# A nanobody against ribosomal protein bL17

The binder covered a mixed surface on bL17, a protein of the bacterial large ribosomal subunit. A helical face offered both nonpolar and polar side chains, the strands beside it were largely hydrophobic, and the surrounding loops carried arginines and acidic residues. All structures and outcomes here came from computational prediction, and none was tested by experiment.

Target sequence: MPFSKLGRNKSQRRALLRTLMTDLIVQEKIMITESKAKELQKLADKMVTLSKKNTLHTRRQAKRHLFDEKINDDTTVLQKLFKDISSKYLDRQGGYTRVIKTVPRRGDGAPMAIIAFV

Starting nanobody: EVQLVESGGGVVQPGGSLRLSCAASGFTFGGDYMYWYRQAAGIERELIASINRGVVMEYADSVKGRFTISRDNSENTMYLQMNSLRAEDTGLYYCVKSKRYYGGYPPPEGEAHWGQGTLVTVSS

Residues were numbered sequentially along each chain, without an antibody numbering scheme. At each step, a script made one or more substitutions in the template, meaning the best design so far, and the variant was compared with it.

## CDR2 on the helical face and CDR3 beside the strands

Step 1 introduced leucine in place of Met57 and tyrosine in place of Glu111, and predicted affinity for the target worsened. In the template, Met57 of CDR2 lay against target Leu16, Thr19 and Leu20, with a backbone hydrogen bond to target Arg8. Binder Glu111 had no stable contact. The variant could not be placed reliably on the target. A branched leucine may have fitted the patch less well than flexible methionine, but the two substitutions were not separated.

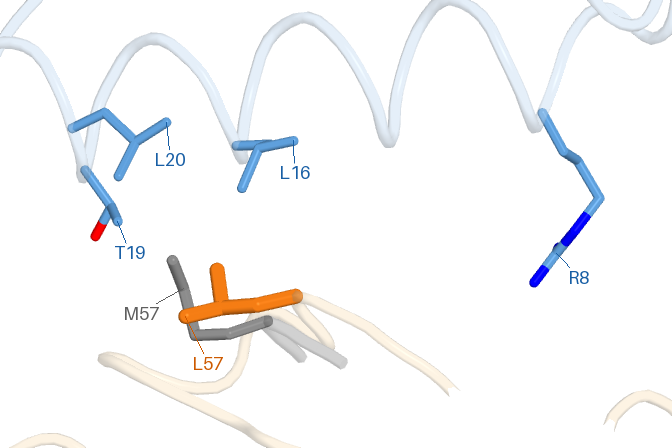
Leucine in place of Met57, with the old side chain gray, the new one orange, and target Arg8, Leu16, Thr19 and Leu20 blue. In every panel, a dashed line is a polar contact in that particular model; the description keeps to bonds found in a majority of the models.

The step 2 variant, with phenylalanine in place of Tyr33, isoleucine in place of Gly103 and serine in place of Gly104, lost much of its predicted affinity. Binder Tyr33 had hydrogen-bonded to target Asp23, which a phenylalanine side chain cannot do. The backbone of binder Gly103 had bonded to target Arg105, which the neighboring glycine only grazed. No dependable pose emerged, leaving both the missing hydroxyl and a crowded CDR3 as possible causes.

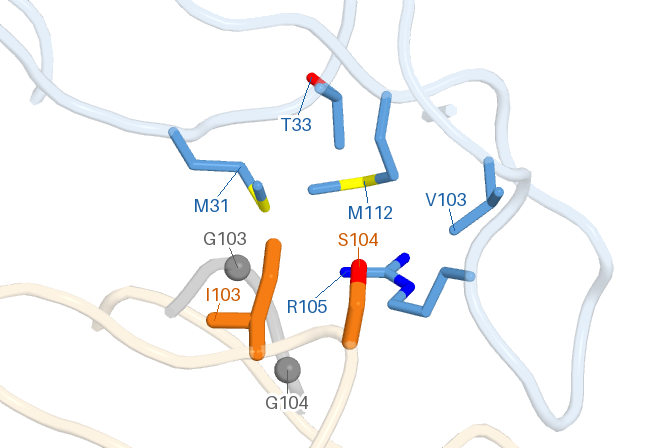
Isoleucine in place of Gly103 and serine in place of Gly104, near target Met31, Thr33, Val103, Arg105 and Met112.

In step 3, the prediction was that serine in place of Phe29 and phenylalanine in place of Tyr102 weakened binding. Position 29 had no lasting target contact in either form, and position 102 lost only a light touch on target Met31. Elsewhere, binder Arg53 stopped packing against target Thr22 and Glu69, and binder Val55 left target Thr19, although binder Glu44 settled against target Arg106. The cost therefore seemed indirect, perhaps through altered support for the loops.

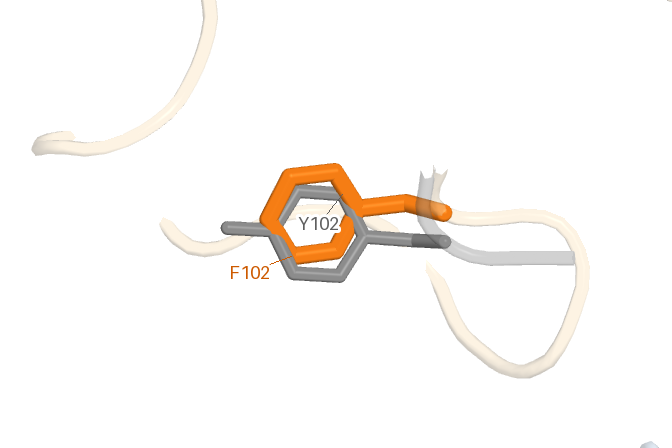
Phenylalanine in place of Tyr102, with no target residue close enough to draw.

For step 4, with threonine in place of Arg53, arginine in place of Glu58 and tyrosine in place of Gly104, computed affinity was far lower than the template's. Binder Arg53 had formed salt bridges with target Asp23 and Glu69, hydrogen-bonded to target Thr19 and rested on target Thr22 and Phe67. Binder Glu58 had paired with target Arg105. The new pose was uncertain, but removing one complementary charge and reversing another plausibly hurt, as might the added bulk at position 104.

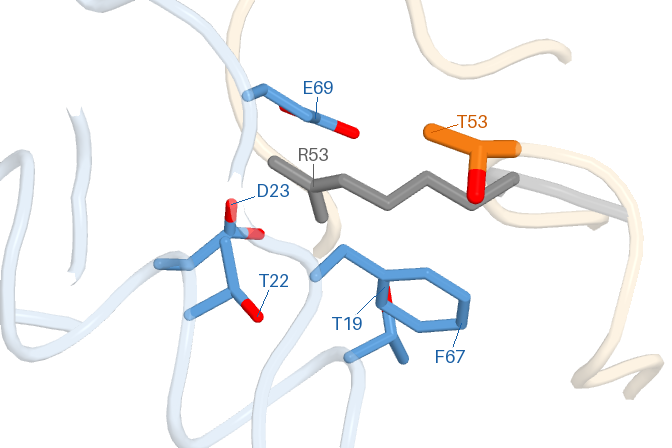
Threonine in place of Arg53, laid onto the template's pose beside target Thr19, Thr22, Asp23, Phe67 and Glu69.

With glutamine in place of both Asn52 and Met57 in step 5, modelled binding was much weaker than for the template. Binder Asn52 had hydrogen-bonded to target Thr19, while the methionine covered the nearby target leucines. The variant had no trustworthy pose from which to read contacts. Its longer side chain at 52 may have fitted poorly, and a polar amide at 57 was an unlikely partner for leucines.

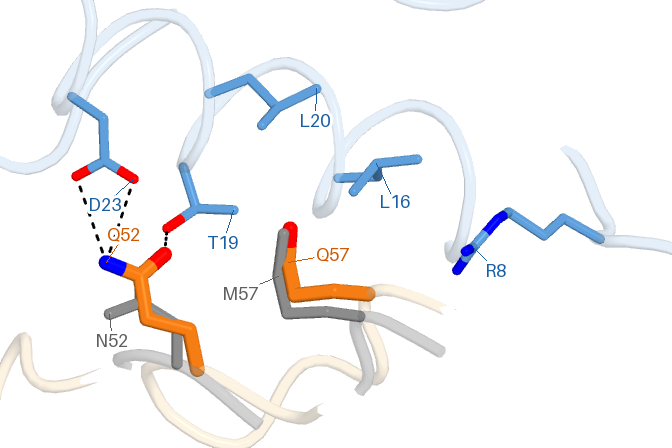
Glutamine in place of Asn52 and Met57, near target Arg8, Leu16, Thr19, Leu20 and Asp23.

Step 6 put arginine in place of Lys99 and tyrosine in place of Arg100, and predicted affinity declined. Position 99 stayed peripheral, brushing target Gln27 and now also target Asp23. At position 100, a hydrogen bond to that glutamine gave way to packing by the tyrosine. This may have been a poor exchange at a polar site, though neither substitution was isolated here.

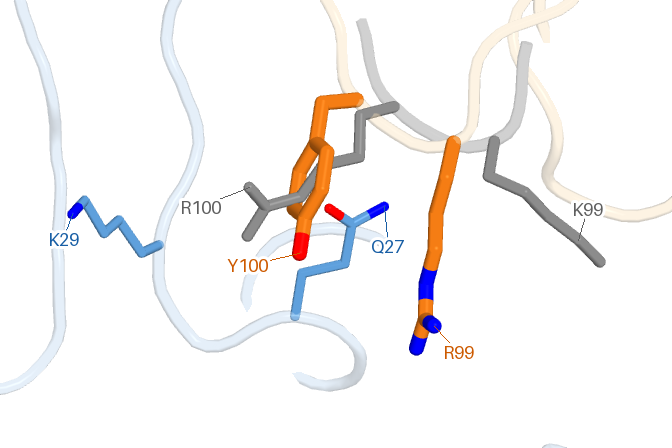
Arginine in place of Lys99 and tyrosine in place of Arg100, beside target Gln27 and Lys29.

The step 7 variant, with valine in place of Asn52, gained predicted affinity and replaced the starting design as the template. The hydrogen bond to target Thr19 became a packing contact. Threonine has a methyl group as well as a hydroxyl, so a small nonpolar neighbor may have suited it while avoiding the cost of stripping water from an amide. The gain came even though binder Met57 lost its packing on target Thr19, and binder Tyr105 its hydrogen bond to the backbone of target Pro104.

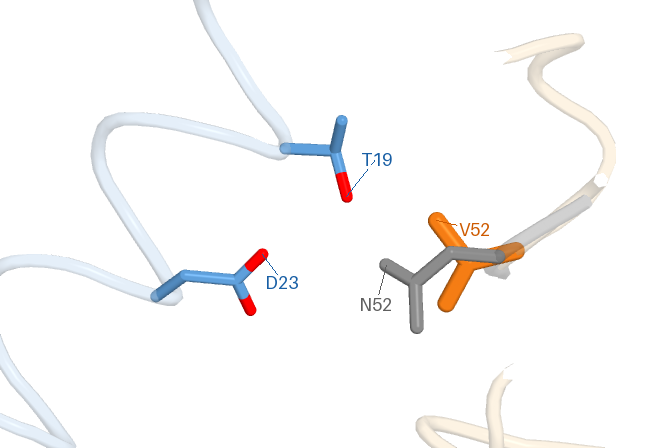
Valine in place of Asn52, beside target Thr19 and Asp23.

In step 8, lysine in place of Arg53 and leucine in place of Tyr105 were predicted to weaken binding greatly. Lysine kept the charge but lacked the broad guanidinium group with which arginine had engaged target Asp23 and Glu69. Leucine removed an aromatic side chain that had lain against target Met31 and Arg105. Either loss could have mattered, and no reliable pose was available to distinguish them.

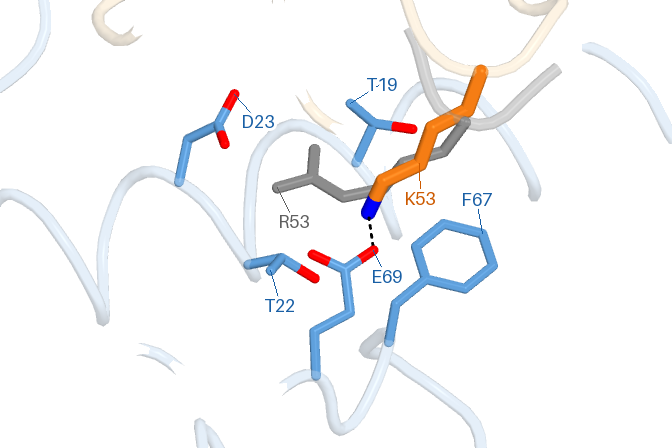
Lysine in place of Arg53, among target Thr19, Thr22, Asp23, Phe67 and Glu69.

## CDR1 and the length of CDR3

For step 9, with isoleucine in place of Phe29 and methionine in place of Tyr102, computed affinity was lower than the template's. Position 29 still had no stable contact, and the new methionine only just reached target Met31. Binder Met57 regained its packing on target Thr19, while binder Tyr105 lost its packing on target Arg105. These small exchanges did not clearly explain the decline.

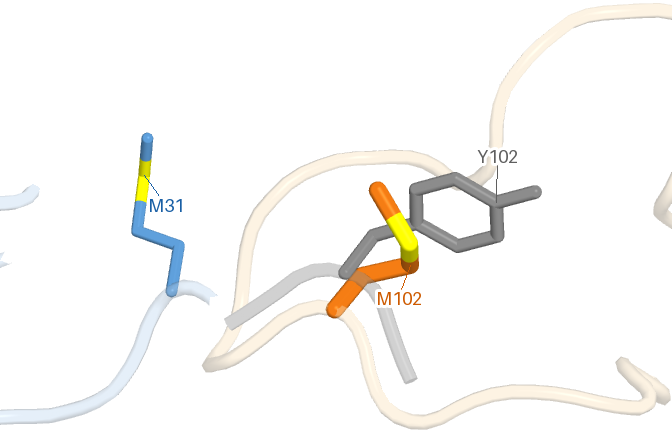
Methionine in place of Tyr102, beside target Met31.

With arginine in place of Gly31, methionine in place of Tyr102 and aspartate in place of Gly110 in step 10, predicted binding was stronger, and all three substitutions entered the template. The new residues did little directly: binder Met102 grazed target Asp23, and the other two made no lasting contact.

The pose, however, shifted. Binder framework residues Glu44, Glu46 and Leu47 came to rest against target Arg106, Gly107 and Arg105, respectively, while binder Val52 and Arg53 loosened their hold around target Thr19. The gain may have come from this new seating against the target's arginine-bearing loop, but no single substitution could be credited.

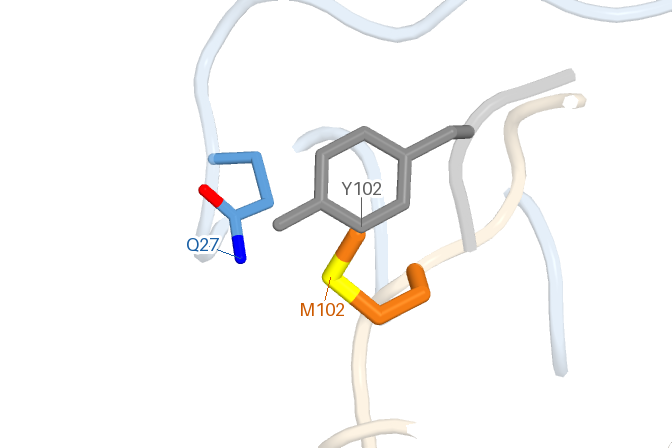
Methionine in place of Tyr102 near target Gln27, with the old binder laid onto the new pose.

Step 11 tested isoleucine in place of Phe29 alone, and predicted affinity worsened sharply. Neither side chain held a contact with the target. Binder Arg31 gained contacts with target Glu69 and Lys70, but binder Glu46, Leu47 and Asp61 lost theirs with target Gly107, Arg105 and Asp108. A phenylalanine in this part of CDR1 often packs into the nanobody itself, so its replacement may have disturbed the seating indirectly.

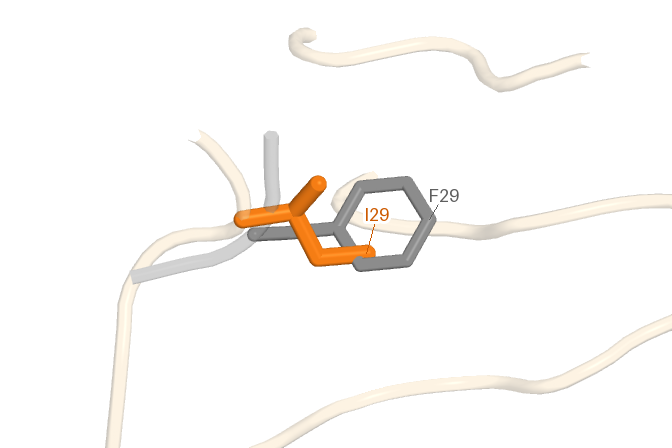
Isoleucine in place of Phe29, with no target residue within drawing range.

The step 12 variant, with leucine in place of Arg100, phenylalanine in place of Tyr101 and asparagine in place of Gly103, lost a great deal of computed affinity. In the template's shifted pose, binder Tyr101 lay across target Thr22, Asp23 and Val26 and hydrogen-bonded to target Glu69. The backbone of binder Gly103 bonded to target Asp23, whereas binder Arg100 merely skimmed target Gln27. The variant could not be positioned with confidence. Losing the tyrosine hydroxyl and adding a side chain at the glycine were both plausible causes.

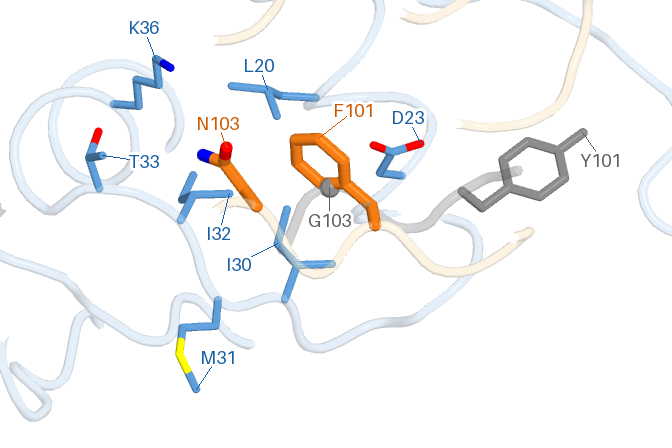
Phenylalanine in place of Tyr101 and asparagine in place of Gly103, laid onto the template's pose near target Leu20, Asp23, Met31, Ile32 and Lys36.

In step 13, the prediction was that leucine in place of Pro106 and alanine in place of Glu111 strengthened binding, and both were carried forward. Neither position had a stable target contact before or after. Between them, however, binder Pro108 now packed against target Arg106, and binder Glu109 formed a salt bridge with the same arginine. Binder Tyr101 also gained packing on target Gln27. Together, the substitutions may have let CDR3 present its existing side chains better.

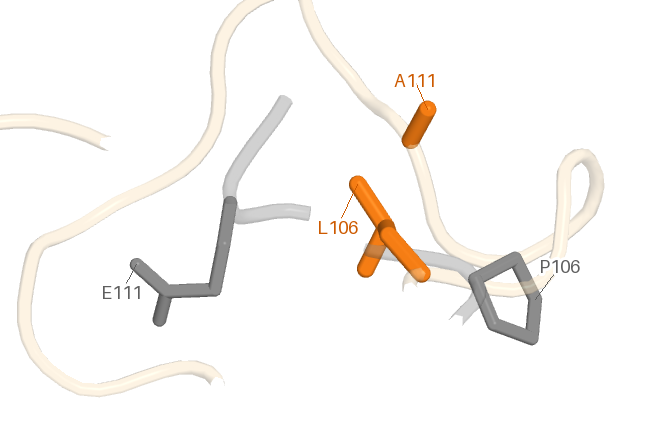
Leucine in place of Pro106 and alanine in place of Glu111, with no target residue near enough to show.

For step 14, isoleucine in place of Phe29 on this new template, computed affinity was similar, and the substitution was not kept. Position 29 again stayed off the target, while binder Arg31 gained packing and a salt bridge with target Glu69. The framework contacts lost in step 11 were not lost here, suggesting that the cost of this substitution depended on the rest of the binder.

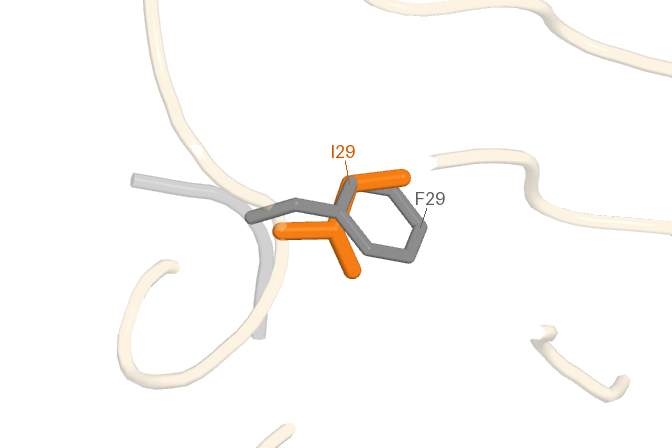
Isoleucine in place of Phe29, with the target too distant to draw.

With arginine in place of Lys99 in step 15, modelled binding was about the same as for the template, which kept its lysine. Both side chains were positive and neither engaged the target steadily, consistent with a neutral exchange. The salt bridge between binder Arg31 and target Glu69 appeared again, still without a clear predicted benefit.

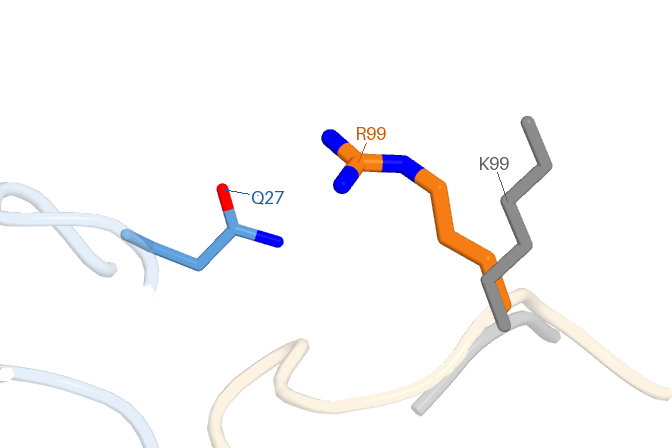
Arginine in place of Lys99, near target Gln27.

## The surface around target Thr19 and Asp23

Step 16 introduced leucine in place of Met57, tyrosine in place of Met102 and alanine in place of Gly103, and predicted affinity fell steeply. Binder Leu57 made backbone hydrogen bonds to target Arg8 and Lys36 but lacked the methionine's packing on target Leu16, Thr19 and Leu20. Position 102 remained marginal, and binder Ala103 lacked the glycine's backbone bond to target Asp23.

The pose moved, restoring contacts from binder Val52 and Arg53 to target Thr19 while drawing binder Tyr101 off target Thr22 and Asp23. Even a methyl group at 103 may have been too much, although the lost packing at 57 was another plausible cause.

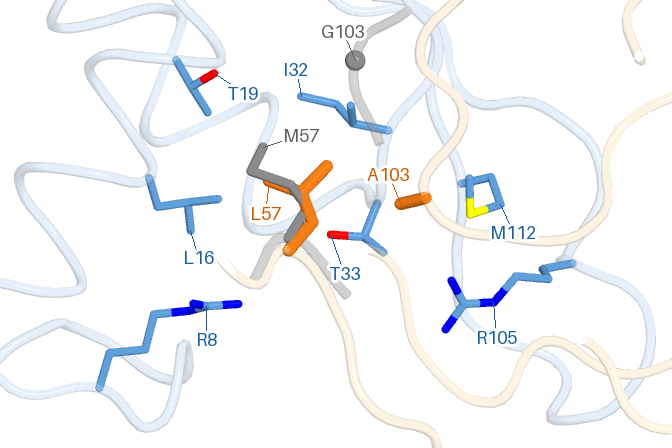
Leucine in place of Met57 and alanine in place of Gly103, with target Arg8, Leu16, Thr19, Ile32, Thr33, Arg105 and Met112.

The step 17 variant, with glutamine in place of Val52, lost predicted affinity and was set aside. Valine had only lightly touched target Thr19 in this template, and glutamine also brushed target Asp23. Binder Tyr33 lost its packing on that aspartate, and binder Tyr101 its packing on target Gln27, although binder Glu58 gained packing on target Arg105. The longer polar side chain may have unsettled its neighbors without forming a useful bond itself.

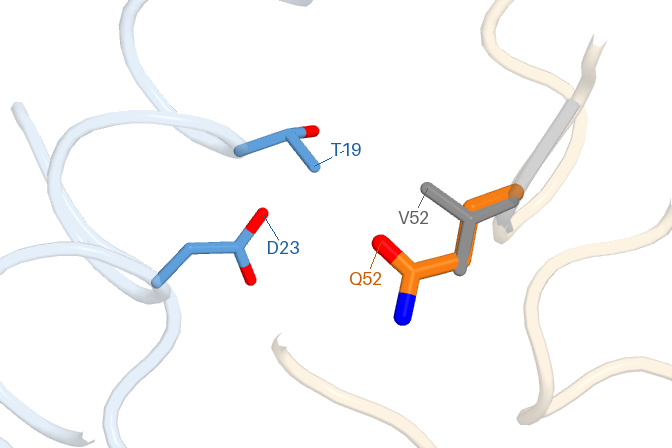
Glutamine in place of Val52, beside target Thr19 and Asp23.

## The whole interface

The best design was the template from step 13. It carried Val52 from step 7, Arg31, Met102 and Asp110 from step 10, and Leu106 and Ala111 from step 13. Its predicted binding was far better than the starting nanobody's, and its interface was modelled with confidence.

Final nanobody: EVQLVESGGGVVQPGGSLRLSCAASGFTFGRDYMYWYRQAAGIERELIASIVRGVVMEYADSVKGRFTISRDNSENTMYLQMNSLRAEDTGLYYCVKSKRYMGGYLPPEDAAHWGQGTLVTVSS

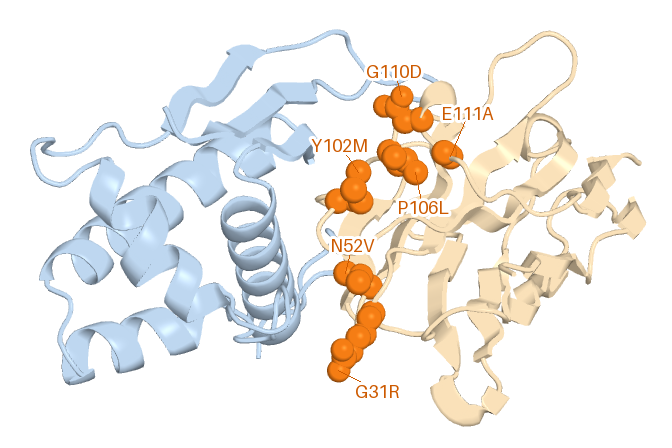
The whole final complex, with the target pale blue, the binder pale orange and the side chains that differ from the start as orange spheres.

On the helical face, the predictions favored a flexible nonpolar methionine at binder position 57, covering target Leu16, Thr19 and Leu20. At binder position 52, compact valine did better than asparagine or glutamine in single substitutions. Around target Asp23, the favored arrangement used binder Tyr33 and Tyr101, each able to pack and hydrogen-bond, and a glycine at 103 whose backbone could approach closely.

Around that center, the predictions favored complementary charges: binder Arg53 and Arg100 facing target Glu69, binder Glu58 facing target Lys36 and Arg105, and binder Glu44 and Glu109 facing target Arg106. Binder Tyr105 added an aromatic surface against target Met31, Arg105 and Met112. Positions with little direct contact also mattered, apparently through loop shape and pose.

The predictions argued against adding a side chain at binder Gly103, putting leucine or glutamine at 57, replacing Arg53, reversing the charge at 58, or removing the hydroxyls of Tyr33 and Tyr101. Each of those warnings came from combined substitutions, so none was established alone. Keeping binder Phe29 was also the safer choice, since isoleucine there was tolerated in one template and very costly in another.